Q: How does a small protein grip a site made of an exposed strand edge, greasy side chains and scattered charges?

A: It has to replace water with backbone hydrogen bonds while fitting the side chains alongside. Here the target is a DUF4097 domain-containing protein from Actinoalloteichus hoggarensis, and the binder has 63 residues. Every structure and outcome comes from comparing computed interfaces, and none is measured.

Q: The target sequence is: MTVRASDRPGITVTLSPMSPGDEVAAGLIYRADARWDGGVVRISVPRPTGGGVVTGMTVINGRIVGAQMANGHVFGGAVSVLVEVPTGTAISVTTESADVRTLGTVSEAWVWTVSGDVAVDTVSSLVAQTVSGDVRSSVGPTLVDRARVKTTSGDVDLRASGPASVSTVSGDVRLHGTGPSADLTARTVSGDITISADPSARIAPIARTVSGRVRTPAVQGRGW

The starting binder is: MRRRTVRLRKADGTVLEVELEEDDGVYYVRTPDGRLFAVFRFDDDPRRLRIRIDGDTWEATLD

The two are predicted to dock like this:
Amino acid sequence: MTVRASDRPGITVTLSPMSPGDEVAAGLIYRADARWDGGVVRISVPRPTGGGVVTGMTVINGRIVGAQMANGHVFGGAVSVLVEVPTGTAISVTTESADVRTLGTVSEAWVWTVSGDVAVDTVSSLVAQTVSGDVRSSVGPTLVDRARVKTTSGDVDLRASGPASVSTVSGDVRLHGTGPSADLTARTVSGDITISADPSARIAPIARTVSGRVRTPAVQGRGW
Amino acid sequence: MRRRTVRLRKADGTVLEVELEEDDGVYYVRTPDGRLFAVFRFDDDPRRLRIRIDGDTWEATLD
Repeated sequence: MTVRASDRPGITVTLSPMSPGDEVAAGLIYRADARWDGGVVRISVPRPTGGGVVTGMTVINGRIVGAQMANGHVFGGAVSVLVEVPTGTAISVTTESADVRTLGTVSEAWVWTVSGDVAVDTVSSLVAQTVSGDVRSSVGPTLVDRARVKTTSGDVDLRASGPASVSTVSGDVRLHGTGPSADLTARTVSGDITISADPSARIAPIARTVSGRVRTPAVQGRGW
Repeated sequence: MRRRTVRLRKADGTVLEVELEEDDGVYYVRTPDGRLFAVFRFDDDPRRLRIRIDGDTWEATLD
């Protein structure tokens, strides 16, 4: 599932089968619905018969505080979802196994998935939770101003310009501070933690793991 | 519902002929290779169809 932000006004939702020729997915697309209600676009894709696929979407446009989005499949009927929104739209996404990707600038992103990966571009506030998916930001001048990220068995690779809190159980954490000042907290049980920063950034790293290596910026060598 | 052939254009001038069906504000687009797209739009211009296919943006003006 992809959310693409651009300077064009309006919201467009495009559904297509993930696999060309998937007639189960085609049938679901004909039964899908999207509604405008009080500044919220809500999208619903029905479940395929005989499969444990969860689909349901709500898209936020600028002023929206809550949305649920799910895209998943187990047996045929996988539907590809592209949501095009204005730059600075707030989004809320719930999936089971679908990956969630944002492109362009969104203001707030709440993402919950079981096994999907999460990849964000520019976001003012990120709240992401997965069980077994990875969470990452892009490597460019991406700005995640605030982040709270939890996973159980995924890796986290995040660039943040403000406070970030990351926890996993069985995964590695890479946090990189790009802002002038940021509290960066990382916890895992079974994994390595690397916290780093741009040369001009001033970070306050907290890193804890039970079984793994911790690397943080050197604070040793103060002239006493 | 009303099915018609529409010519979509992308930025380099390439034309793609598609079959278009409109039902209750939803545009169903079928490409020559048989792929189906459903487009839901929430904007001011009901005469413009914009669809993204394989990373390219395709447009048409509808009567």

How do they meet?

A: Ala38, Phe40 and Phe42, on the binder's fourth strand, pair through their backbones with target Leu15, Val13 and Ile11. Leu36 and Tyr28 rest against a target helix. Residues belong to the binder unless I say target, and the parent sequence is the best design so far.

Q: Would a design with Tyr28→Val, Ala38→Trp and Val39→Tyr outcompete the parent sequence?

A: No, it is predicted to lose heavily, with no reliable placement on the target. Tyr28 normally touches target Tyr30, while Val39 only grazes the target strand. Tryptophan may crowd the pairing at position 38, but the three swaps cannot be separated.

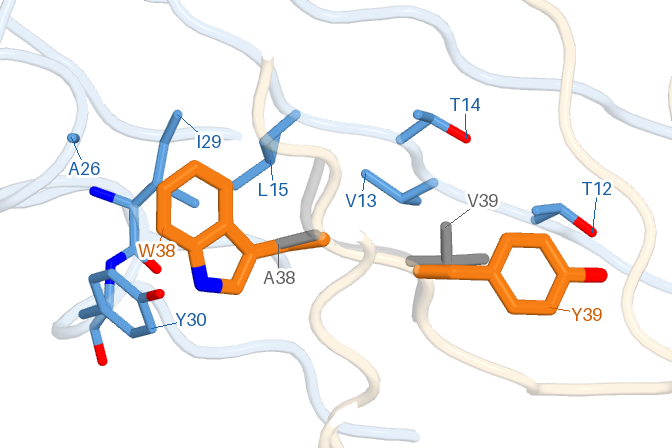
Ala38→Trp and Val39→Tyr overlaid on the parent's pose near target Thr14, Leu15 and Ile29, with old side chains gray, new ones orange and target residues blue. These views use one predicted model apiece and draw its polar contacts as dashes; the text follows the consensus of the predictions, so the two can differ.

Q: Is binding enhanced by Tyr28→Gln, Ala38→Gln and Phe42→Ile?

A: No, predicted binding is greatly diminished, and the docking becomes uncertain. The parent's Phe42 lies against target Ile11, Ala34, Arg35, Trp36 and Val41. Isoleucine may cover that patch poorly, though either glutamine could also matter.

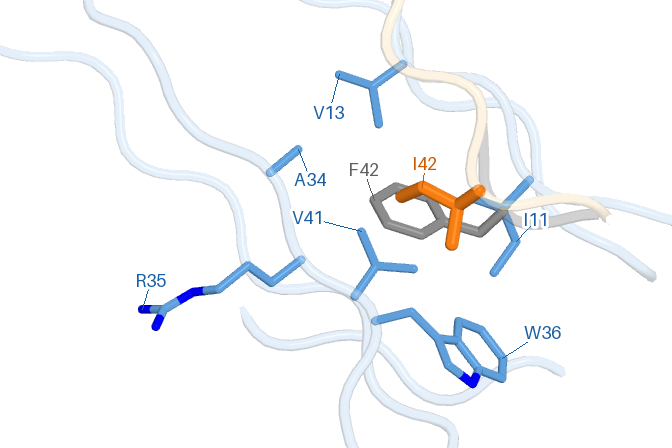
Phe42→Ile beside target Ile11, Ala34, Trp36 and Val41.

Q: Does Phe37→His improve binding?

A: No, it is predicted to be roughly neutral, so Phe37 stays. Phenylalanine touches target Thr14 and Ser16, whereas histidine hydrogen-bonds to that serine. Ile51 picks up the threonine contact, and Glu59 loses its salt bridge to target Arg8. The gains and losses seem to cancel.

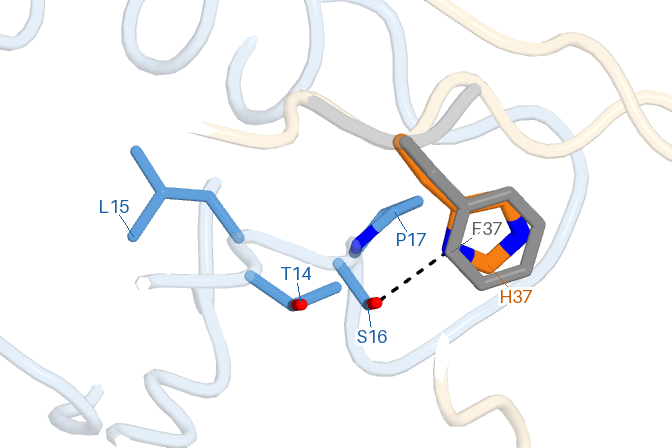
Phe37→His beside target Thr14 and Ser16.

Q: Claim: Tyr28→Ile, Phe42→Tyr and Glu59→Ala make a better binder. Agree or disagree?

A: Disagree; predicted binding is far worse, without a dependable pose. The swaps remove the ring touching target Tyr30, add a hydroxyl at a largely nonpolar patch, and take away the charge paired with target Arg8. Any could contribute.

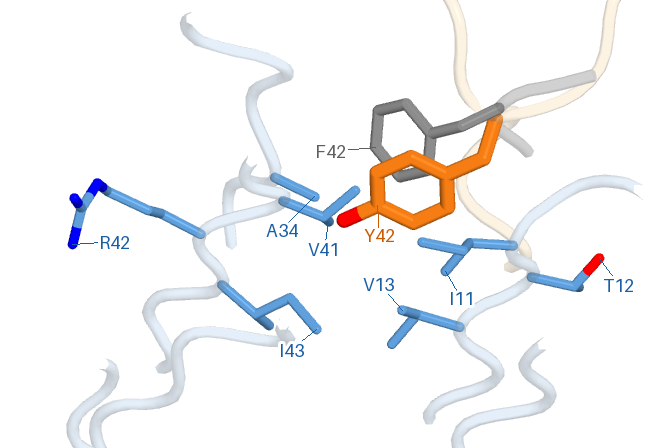
Phe42→Tyr overlaid on the parent's pose near target Ile11, Val13 and Val41.

Q: Would Arg35→Tyr, Phe37→Ser and Ile51→Glu outcompete the parent sequence?

A: No, this design would plausibly lose badly, as no convincing complex emerges. Arg35 normally meets target Pro20, Phe37 covers target Thr14 and Ser16, and Ile51 brushes that threonine. Shrinking the ring and adding a nearby charge may spoil the packing.

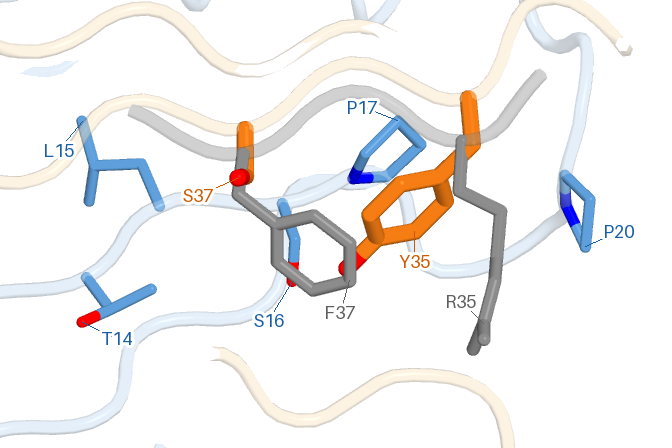
Phe37→Ser and Arg35→Tyr near target Thr14, Ser16 and Pro20.

Q: Is binding enhanced by Val26→Tyr, Phe40→Ala and Arg41→Met?

A: Yes, it is predicted to be enhanced, and this becomes the parent sequence. Ala40 keeps the backbone bond but gives up the ring's packing on target Val13, Leu15, Asp33 and Ala34. Where valine made no lasting contact, Tyr26 hydrogen-bonds to target Asp33 and the backbone of target Ala34, perhaps compensating. Met41, like arginine, hardly reaches the target. Asp44 replaces Glu59 as the partner of target Arg8.

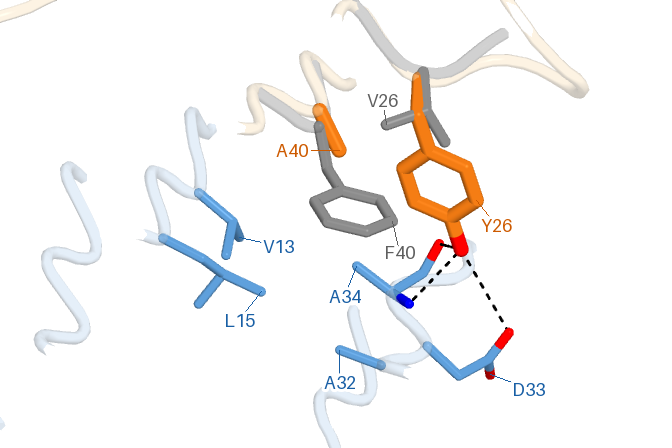
Phe40→Ala and Val26→Tyr near target Val13, Asp33 and Ala34.

Q: Does Tyr26→Asn improve binding?

A: No, it makes predicted binding worse, so Tyr26 stays. Asparagine loses the tyrosine's hydrogen bonds and only skims target Ala34. It is probably too short to serve this patch while position 40 is alanine.

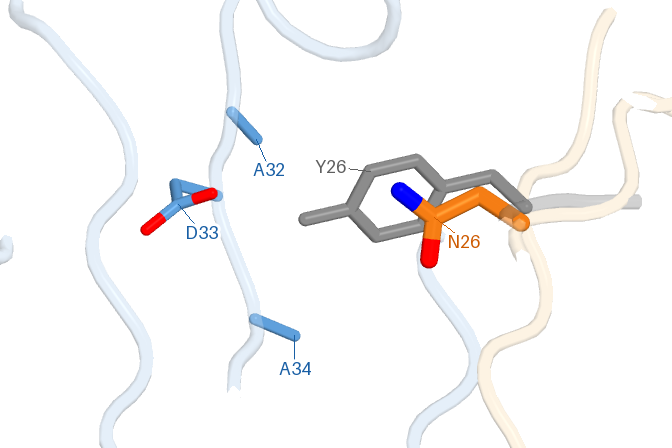
Tyr26→Asn near target Asp33 and Ala34.

Q: Claim: Tyr28→Arg, Ala40→Phe and Thr57→Val make a better binder. Agree or disagree?

A: Agree, it is predicted to bind better, and all three carry forward. Arg28 keeps the packing on target Tyr30 and adds a hydrogen bond to its backbone. Phe40 regains its former contacts, while Tyr26 lets go of target Asp33 and Ala34, suggesting that the rings compete for one patch. Position 57 makes no steady contact either way. No single swap can take the credit.

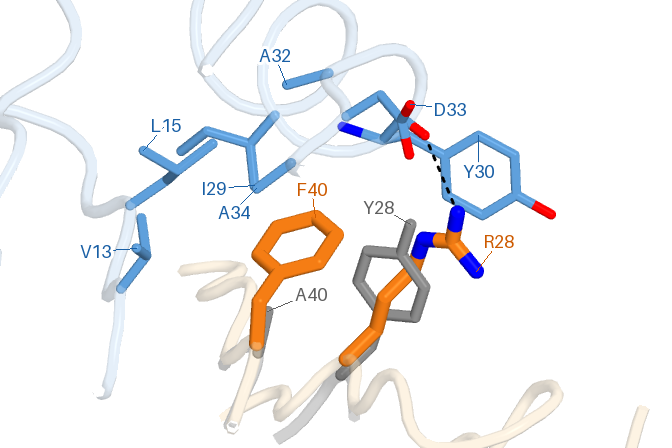
Ala40→Phe and Tyr28→Arg near target Val13, Leu15, Tyr30 and Ala34.

Q: Would Ala38→Tyr outcompete the parent sequence?

A: No, it would plausibly lose, so alanine stays. The backbone bond survives, but side-chain packing moves from target Leu15 to target Ile29, and Arg28 loses its hold on target Tyr30. The ring probably takes too much room beside the helix.

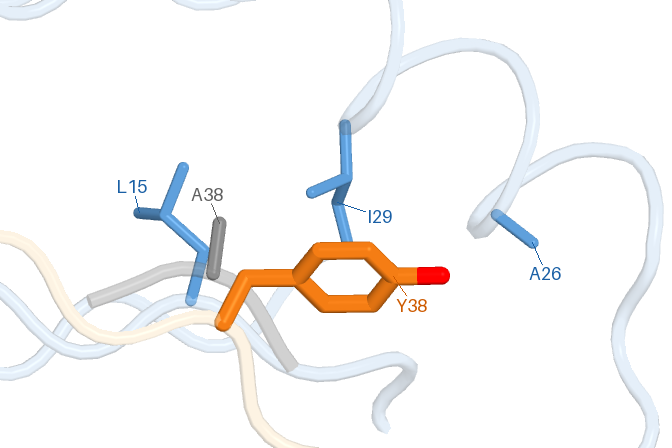
Ala38→Tyr beside target Leu15, Ala26 and Ile29.

Q: Is binding enhanced by Phe37→Arg, Ala38→Arg and Asp44→Glu?

A: No, it is diminished in the prediction, despite new hydrogen bonds. Arg37 bonds to target Ser16, Arg38 to the backbone of target Ile29, Tyr30 and Ala32, and Glu44 to target Thr12. However, position 44 loses its salt bridge, Arg28 its hydrogen bond, and Leu36 its packing on target Ala26 and Ile29. Those losses may outweigh the gains.

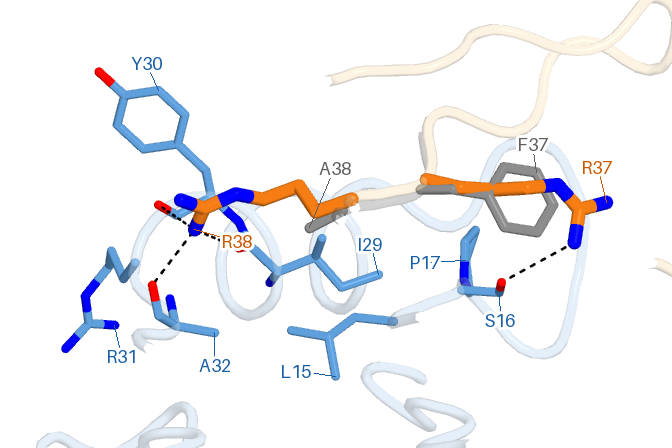
Ala38→Arg and Phe37→Arg near target Ser16, Ile29, Tyr30 and Ala32.

Q: Do Phe40→Arg, Phe42→Asp and Asp43→Glu improve binding?

A: No, they make predicted binding far worse, leaving the pose unresolved. Both rings lie on largely nonpolar surface, where burying charges is probably costly. Asp43, which touches target Trp36 in the parent, changes too.

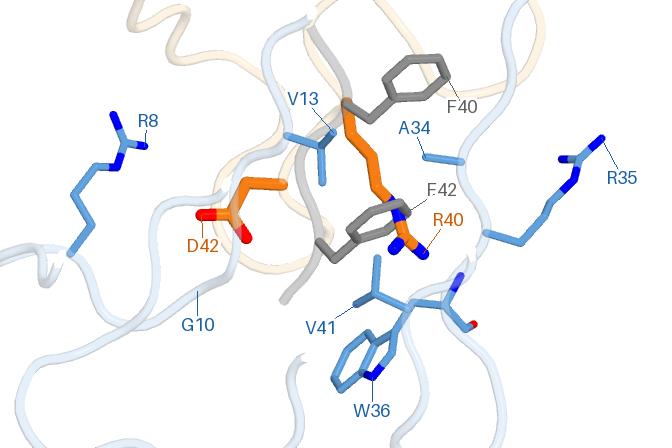
Phe40→Arg and Phe42→Asp overlaid on the parent's pose near target Val13, Ala34 and Trp36.

Q: Claim: Asp44→Glu alone makes a better binder. Agree or disagree?

A: Disagree; it is expected to bind worse, so aspartate stays. From its loop, Asp44 forms a salt bridge with target Arg8 and nestles against target Pro9 and Gly10. Glutamate keeps no steady contact. Since the charge is the same, the extra length probably spoils the fit.

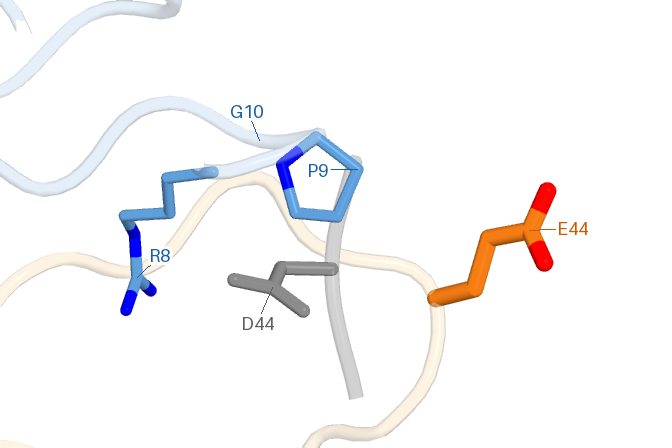
Asp44→Glu near target Arg8, Pro9 and Gly10.

Q: Would Leu36→Met, Phe42→Leu and Arg52→Lys outcompete the parent sequence?

A: No, it is predicted to lose by a wide margin, with no trustworthy pose. The swaps look conservative, but each alters a contact: Leu36 with the target helix, Phe42 with the patch around target Trp36, and Arg52 with target Leu82 and Glu84. Shape may matter as much as chemical class.

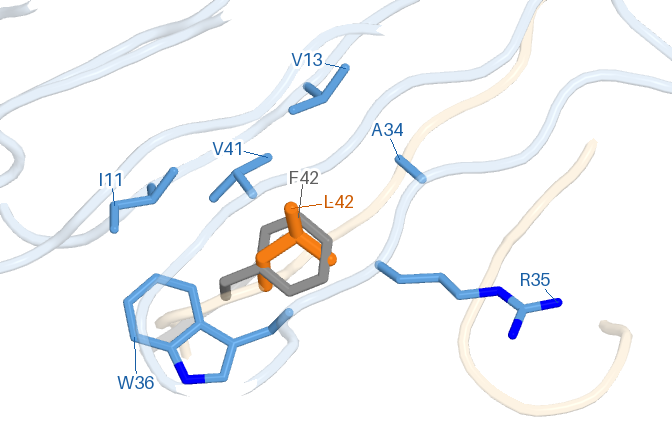
Phe42→Leu beside target Ile11, Trp36 and Val41.

Q: Is binding enhanced by Arg35→Asn, Phe37→Trp and Arg48→Asn?

A: No, computed binding is sharply diminished, and the placement is doubtful. The parent's Arg35 lies along target Pro17 and Pro20, Phe37 meets target Ser16 and Pro17, and Arg48 hydrogen-bonds through its backbone to target Arg8. Asn35 may be too short or Trp37 too bulky.

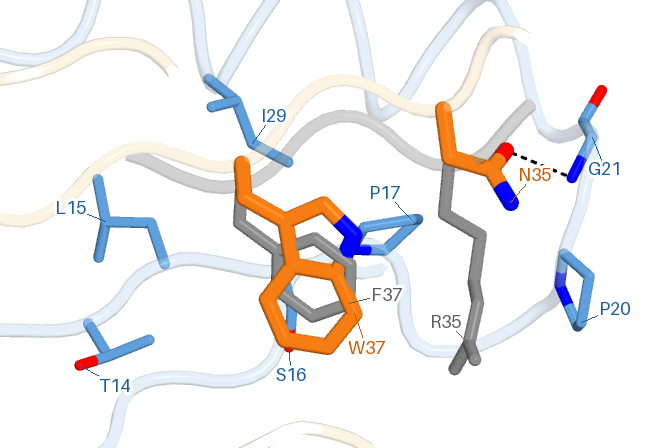
Phe37→Trp and Arg35→Asn near target Ser16, Pro17 and Pro20.

Q: Does Tyr26→Val improve binding?

A: Yes, it is predicted to, and valine is kept. Neither residue makes steady target contact here. Glu21 gains a hydrogen bond to target Tyr30, while Asp43 leaves target Trp36. These contacts do not clearly explain the gain, though valine may leave more room for the restored Phe40.

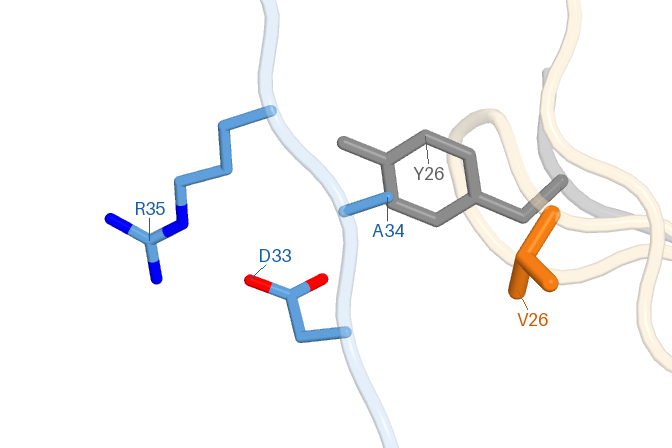
Tyr26→Val near target Asp33, Ala34 and Arg35.

Q: Which design is best overall?

A: That last one, with the sequence: MRRRTVRLRKADGTVLEVELEEDDGVYRVRTPDGRLFAVFMFDDDPRRLRIRIDGDVWEATLD

It differs from the start by Tyr28→Arg, Arg41→Met and Thr57→Val, and is predicted to bind far better, with a confidently modelled interface.

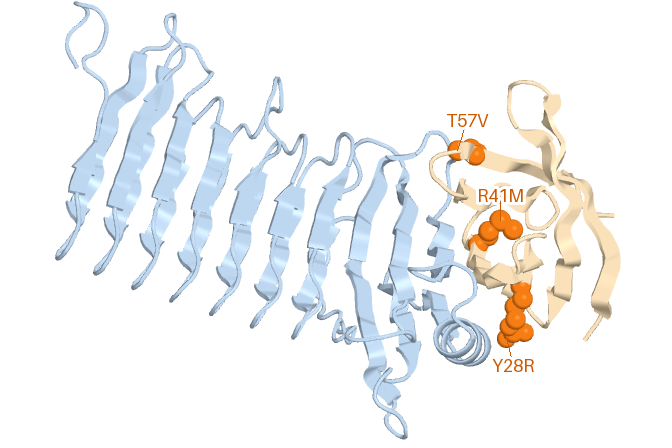
The whole final complex, with the target pale blue, the binder pale orange and side chains that differ from the start as orange spheres.

Q: What does this target want from a binder?

A: The predictions favor a strand paired with target Ile11, Val13 and Leu15, carrying a small Ala38 and phenylalanines at 40 and 42. Every replacement of Phe42 fares badly, though always alongside other swaps. Leu36 and Arg28 hold the helix, Arg35 lies on the target's prolines, and position 37 accepts phenylalanine or histidine. The short Asp44 suits target Arg8, while Arg50 and Arg52 pair with target Asp7 and Glu84.

The predictions argue against bulk at 38, glutamate at 44, charges replacing the rings at 40 and 42, and tyrosine at 26 when Phe40 is present.